Editing a minibinder against a Streptomyces YozE family protein

Target, a YozE family protein from Streptomyces: MSFRAWLVTNHAGEQSPLGDVARDVRDDDEWPDIQFESLREYLEYLNSQDASEDVLDLIEEAWGQYKERDR

Starting binder: SREELERFIEALFPILEPVIDIAPSEDPELDARAKKLHRFLVRNAGGPISEEELEELRREFFELLEKFLRRKAAEEEQ

Backbone model:
């Protein structure tokens, strides 16, 4: 499962800043067709979309959860 | 040159990302510094970087690399 799909599945229903980010990621119809495989690729894309520092911080935290998800 | 700068920056990412994947409880200072440097590269890799910023980037990177390699060497002794 990709990080984007995981983020949407796990957080898009939350009433929280991370939930807001997950819903924005879900609804982003400009998301490239390329499958991202690294944190760098996600941060570069979101930075290109003028995402705030708070959004990038939330993505970094969620990435850590994603890397640990099968423990 | 720009090409050399770009190659240097591209080489840093695969070195930094394993450092970032270390659990923060293992070495929180190293983790925080690696994340800060990684975020800086993400923001600036495609744009101009001043000579002053490049010198600081180089200095910070080699300090992080030395700490990371020293940590890895200690783990292998066990």
């Amino acid at each position: 499962m990709s990080f984007r799909a995981w983020l949407v599945t796990n957080h898009a229903g939350e009433q929280s800043p991370l939930g807001d980010v997950a819903r924005d990621v879900r609804d982003d119809d400009e998301w490239p067709d390329i499958q991202f495989e690294s944190l760098r690729e996600y941060l570069e894309y979101l930075n290109s979309q003028d995402a705030s520092e708070d959004v990038l911080d939330l993505i970094e935290e969620a990435w850590g959860q994603y890397k640990e998800r099968d423990r | 040159s720009r090409e050399e700068l770009e190659r240097f920056i591209e080489a840093l990412f695969p070195i930094l990302e394993p450092v970032i994947d270390i659990a923060p409880s293992e070495d929180p200072e190293l983790d925080a510094r690696a994340k800060k440097l990684h975020r800086f590269l993400v923001r600036n890799a495609g744009g101009p970087i001043s000579e002053e910023e490049l010198e600081e980037l180089r200095r910070e990177f080699f300090e992080l690399l030395e700490k990371f390699l020293r940590r890895k060497a200690a783990e292998e002794e066990q």

All structures and binding outcomes here are computed predictions, and none has been measured.

Problem 1. The starting binder, our first incumbent, has no reliably placed contacts. What follows from R to E at position 7, F to Y at position 13 and P to Y at position 24?

Solution. The variant is predicted to bind worse and is dropped. It too lacks a reliable placement, so contacts cannot explain the result.

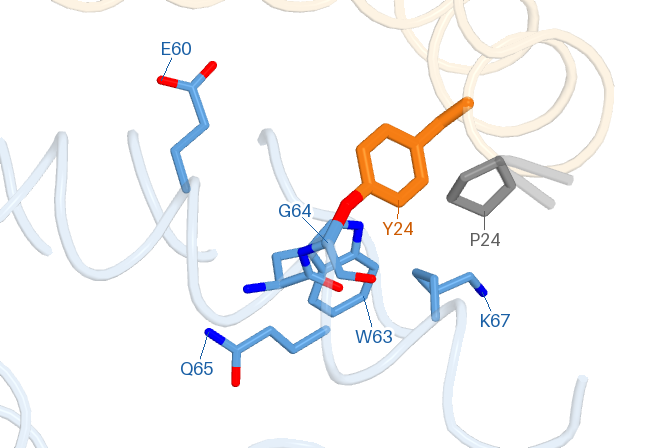
P to Y at position 24, with the old binder overlaid on the new pose, the old side chain gray, the new orange, and target E60, W63, G64, Q65 and K67 blue. Each close-up shows one of several predicted models, with close polar atoms joined by dashes; the description keeps to bonds found in a majority of the models.

Problem 2. From the same unplaced start, what about F to Y at position 13, P to Y at position 24 and A to K at loop position 45?

Solution. These edits are predicted to improve binding greatly, giving a new incumbent. Binder Y13 rests against target R40, while binder Y24 hydrogen-bonds to target E61 and lies against G64, Q65 and E68. Binder K45 forms a salt bridge with target E44, though near the like-charged R40. Replacing proline may also steady the first helix, but no edit can take sole credit.

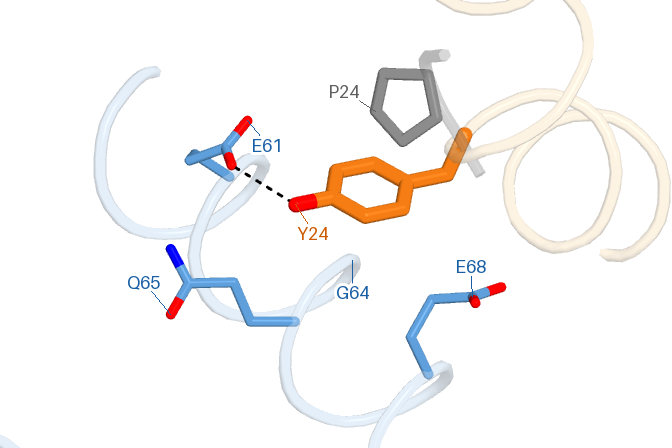
P to Y at position 24, overlaid near target E61, G64, Q65 and E68.

Problem 3. Binder Y24 touches target E61, G64, Q65 and E68. How does Y to N at position 24 fare?

Solution. It is predicted to be very damaging, and the binder loses its reliable placement. Asparagine is probably too short to cover this stretch of target helix.

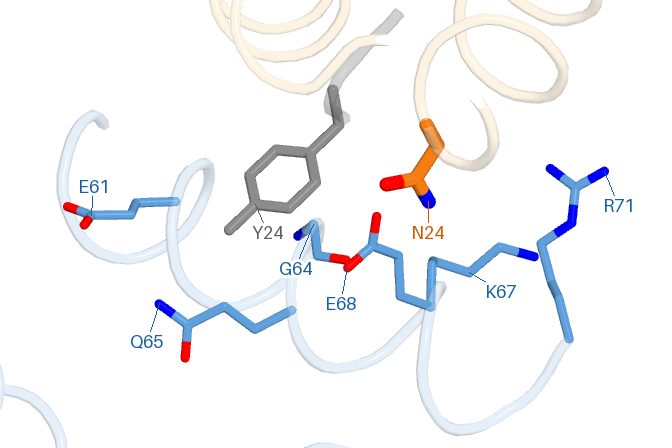
Y to N at position 24, near target E61, G64, Q65 and E68.

Problem 4. What if that tyrosine, with the same contacts, undergoes Y to R at position 24?

Solution. The edit is predicted to impair binding, so Y24 stays. Arginine touches target G64 and pairs with E68 but misses E61 and Q65. Binder I20 also loses target L39, and binder D21 its bonds to target W63 and K67. A new salt bridge apparently cannot replace the ring's fit.

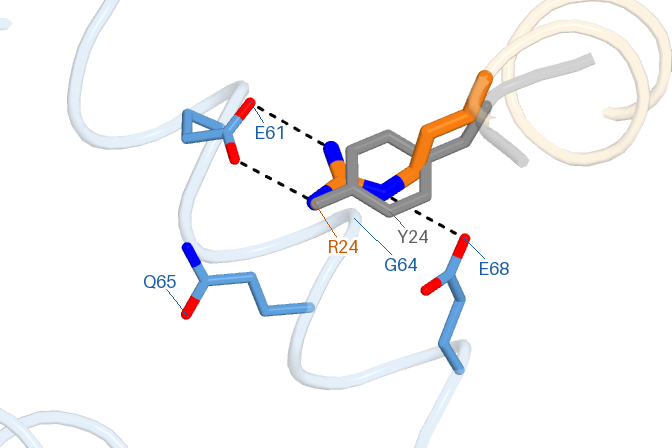
Y to R at position 24, near target E61, G64, Q65 and E68.

Problem 5. Binder D21 bonds to target W63 and K67, binder E26 to target R71, and binder R39, in the second helix, to target E53, D57 and E60. What comes of D to N at position 21, E to D at position 26 and R to E at position 39?

Solution. The set is predicted to be strongly deleterious, leaving no dependable pose. Repulsion between binder E39 and the target's acidic cluster is a plausible cause, though it is not isolated.

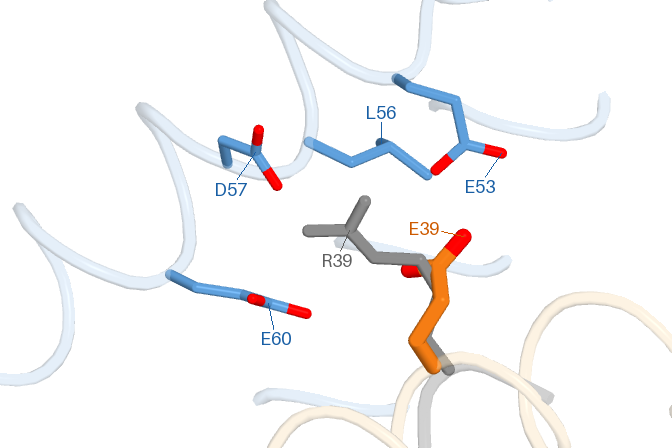
R to E at position 39, overlaid near target E53, L56, D57 and E60.

Problem 6. Binder E10 pairs with target R40, binder I20 touches target L39, and binder Y24 spans target E61 to E68. What about E to Y at position 10, I to L at position 20 and Y to Q at position 24?

Solution. This variant is predicted to bind much worse. Its placement is uncertain, perhaps because the first helix loses both a charge pair and the ring at position 24.

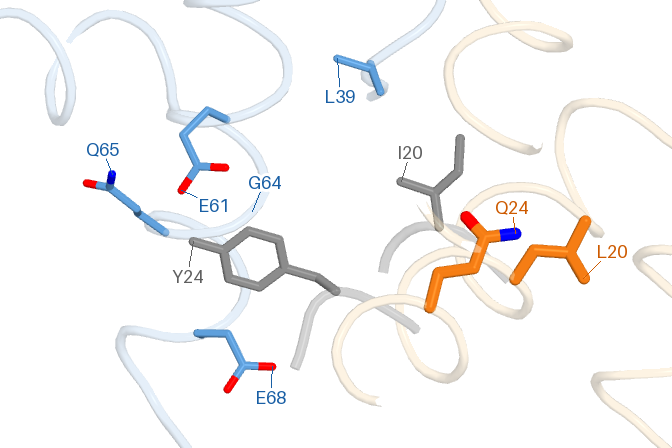
Y to Q at position 24 and I to L at position 20, overlaid near target L39, E61, G64, Q65 and E68.

Problem 7. Binder D31, in the second helix, has no lasting target contact. What does D to Y at position 31 do?

Solution. It is predicted to be neutral, and the incumbent stays. The ring grazes target E60 and E61, and binder K35 gains a salt bridge to target E60. Binder I20 and R39 give up some contacts, so gains and losses may cancel.

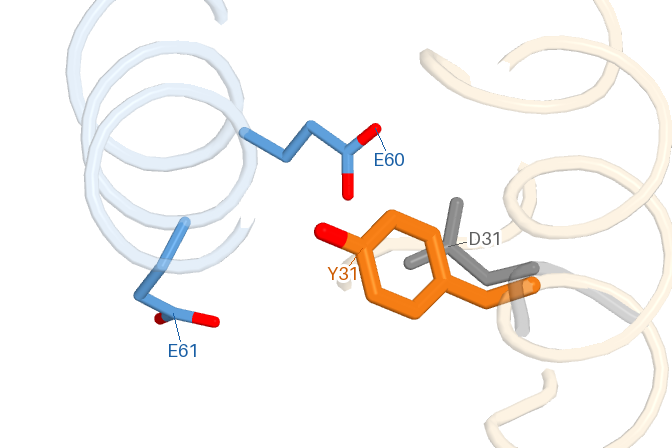
D to Y at position 31, near target E60 and E61.

Problem 8. Binder R39 pairs with target E53, D57 and E60, bonds to the E53 backbone and leans on L56. How does R to K at position 39 compare?

Solution. The edit is predicted to be very harmful. Lysine retains target E53, L56 and D57 but loses E60 and the backbone bond, while binder S25 and E26 lose their bonds to the target. Arginine's broad guanidinium group probably matters beyond its charge.

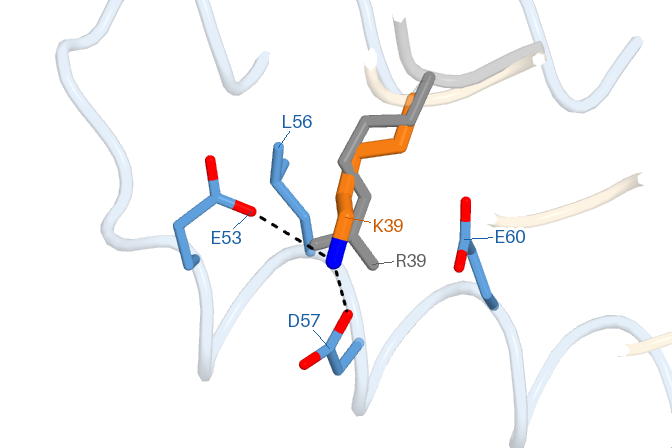
R to K at position 39, near target E53, L56, D57 and E60.

Problem 9. Binder E55, in the third helix, makes no consistent target contact. What is the effect of E to R at position 55?

Solution. It is predicted to be beneficial and joins the incumbent. The arginine has no regular target partner either, so contacts do not explain the gain.

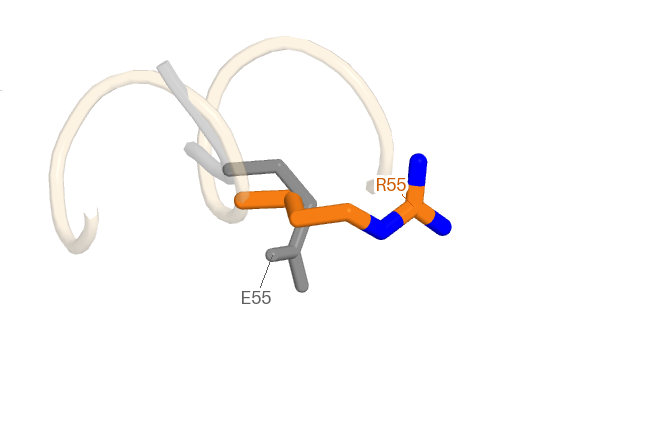
E to R at position 55, with no target residue close enough to draw.

Problem 10. Binder Y13, Y24 and K45 meet target R40, the E61 to E68 stretch and E44, respectively. What happens with Y to F at position 13, Y to P at position 24 and K to A at position 45?

Solution. Undoing round 2 is predicted to impair binding severely. The pose becomes unreliable, suggesting that binder R55 cannot substitute for this group.

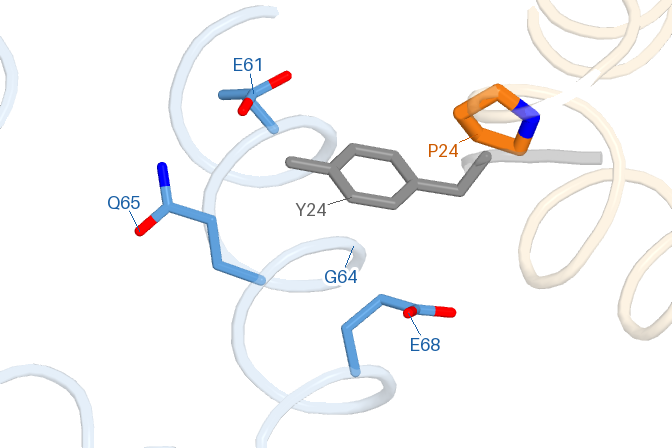
Y to P at position 24, overlaid near target E61, G64, Q65 and E68.

Problem 11. Binder E17, in the first helix, hydrogen-bonds to the backbone of target R40, and binder Y24 and K45 sit as before. What about E to R at position 17, Y to I at position 24 and K to P at position 45?

Solution. Together they are predicted to be highly damaging, and no clear pose emerges. The new arginine may repel target R40, but losing the ring or the lysine could matter as much.

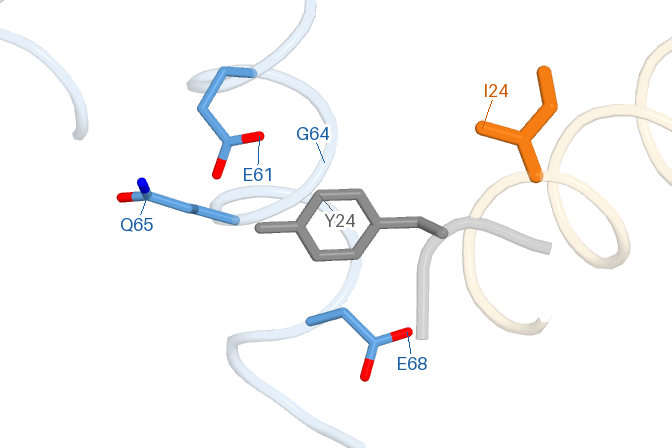
Y to I at position 24, overlaid near target E61, G64, Q65 and E68.

Problem 12. Binder E17 bonds to target R40, while binder S50 (loop) and E53 (third helix) lack stable target contacts. What follows from E to D at position 17, S to D at position 50 and E to K at position 53?

Solution. The combination is predicted to be tolerated but is not carried forward. None of the new residues holds a target contact, and why the lost bond goes unpenalized is unclear.

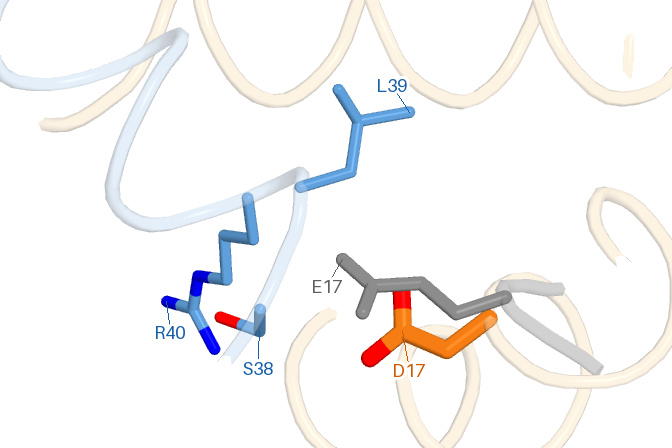
E to D at position 17, near target S38, L39 and R40.

Problem 13. The incumbent's E17 still reaches the target R40 backbone. What does E to D at position 17 do alone?

Solution. It is predicted to be strongly deleterious, with no trustworthy placement. Aspartate may be too short for the bond, a cost that the other edits in round 12 apparently offset.

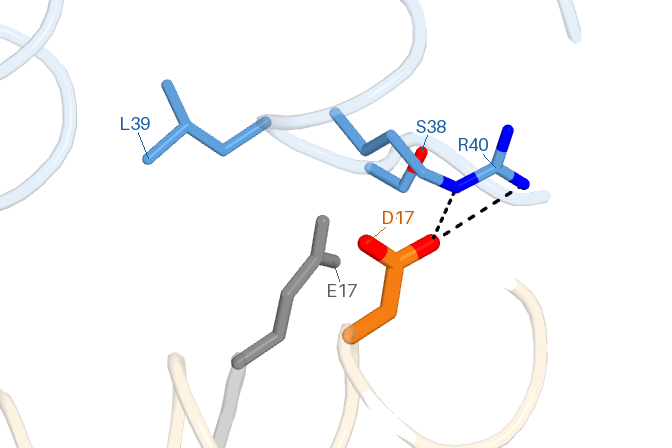
E to D at position 17, beside target S38, L39 and R40.

Problem 14. Binder E17 has that backbone bond, whereas binder D31 and R58 (third helix) have no regular target partners. How do E to D at position 17, D to Y at position 31 and R to M at position 58 fare?

Solution. The variant is predicted to bind far worse. Binder D17 only brushes target S38 and R40, as binder Y31 does target E60 and E61. Binder K35 and V42 gain interactions with target E60 and N47, but binder Y24 loses target Q65. Round 13 makes the shorter acid a likely contributor.

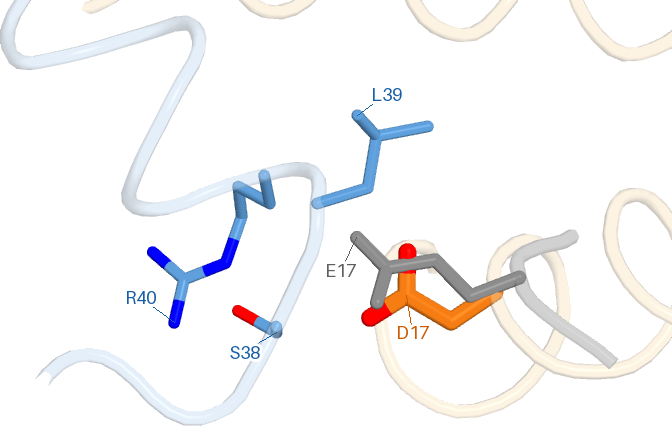
E to D at position 17, with target S38, L39 and R40.

Problem 15. Binder R2, in the first helix, lacks a lasting target contact, and binder E17 and D31 sit as before. What about R to E at position 2, E to D at position 17 and D to Y at position 31?

Solution. These edits are predicted to be very harmful. The shorter acid may again contribute, but there is no reliable pose to interpret.

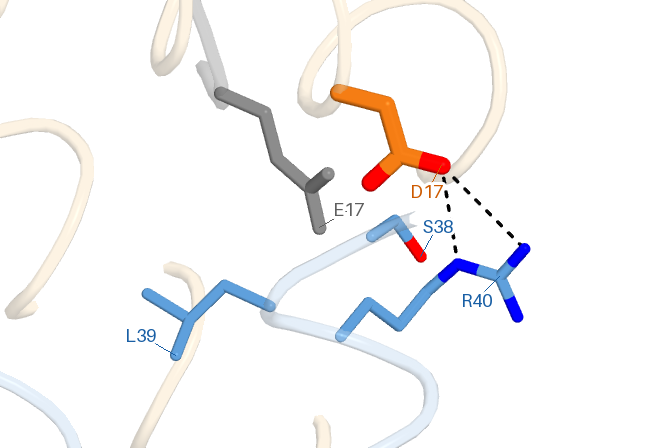
E to D at position 17, alongside target S38, L39 and R40.

Problem 16. With binder R2 holding no target contact, what does R to E at position 2 do alone?

Solution. It is predicted to impair binding greatly, and the placement becomes uncertain. Contacts do not explain this, although added negative charge may suit an acidic target poorly.

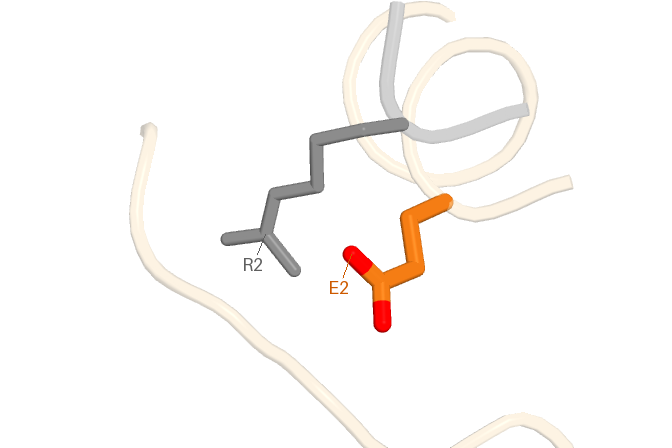
R to E at position 2, overlaid on the earlier pose, with no target residue close enough to draw.

The best design carries the edits of rounds 2 and 9 and is predicted to bind far better than the start: SREELERFIEALYPILEPVIDIAYSEDPELDARAKKLHRFLVRNKGGPISEEELRELRREFFELLEKFLRRKAAEEEQ

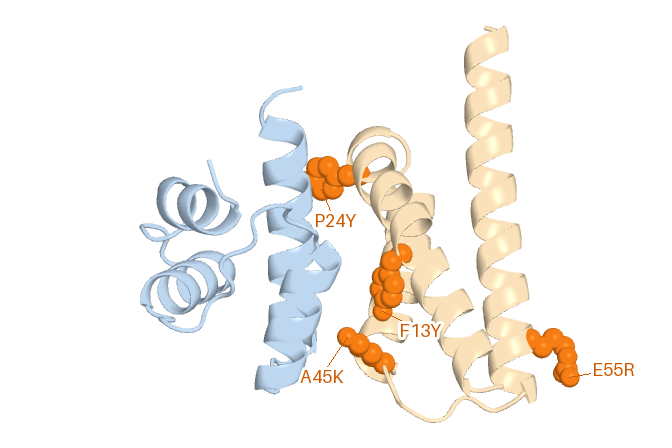
The final complex, with the target pale blue, the binder pale orange and side chains that differ from the start as orange spheres.

The predictions favor tyrosine at binder position 24, lying over target G64 and bonding to E61, and arginine at binder position 39, facing target E53, D57 and E60. Around target R40, they favor a binder with an acid at position 10, tyrosine at 13 and the reach of glutamate at 17, though only the last was tested alone.

Other modelled contacts also lack individual tests. The binder's hydrophobic I20 and V42 meet target L39 and L43, and its H38 and K35 rest on target R40 and E60. Binder D21 bonds to target W63 and K67, binder S25 to target E68 and R71, and the binder's basic R43 and K45 to target E53 and E44.

Away from the interface, the predictions favor arginine over glutamate at binder positions 2 and 55. They argue against replacing the binder's Y24 ring, shortening its E17 in isolation, or treating lysine as a substitute for its R39.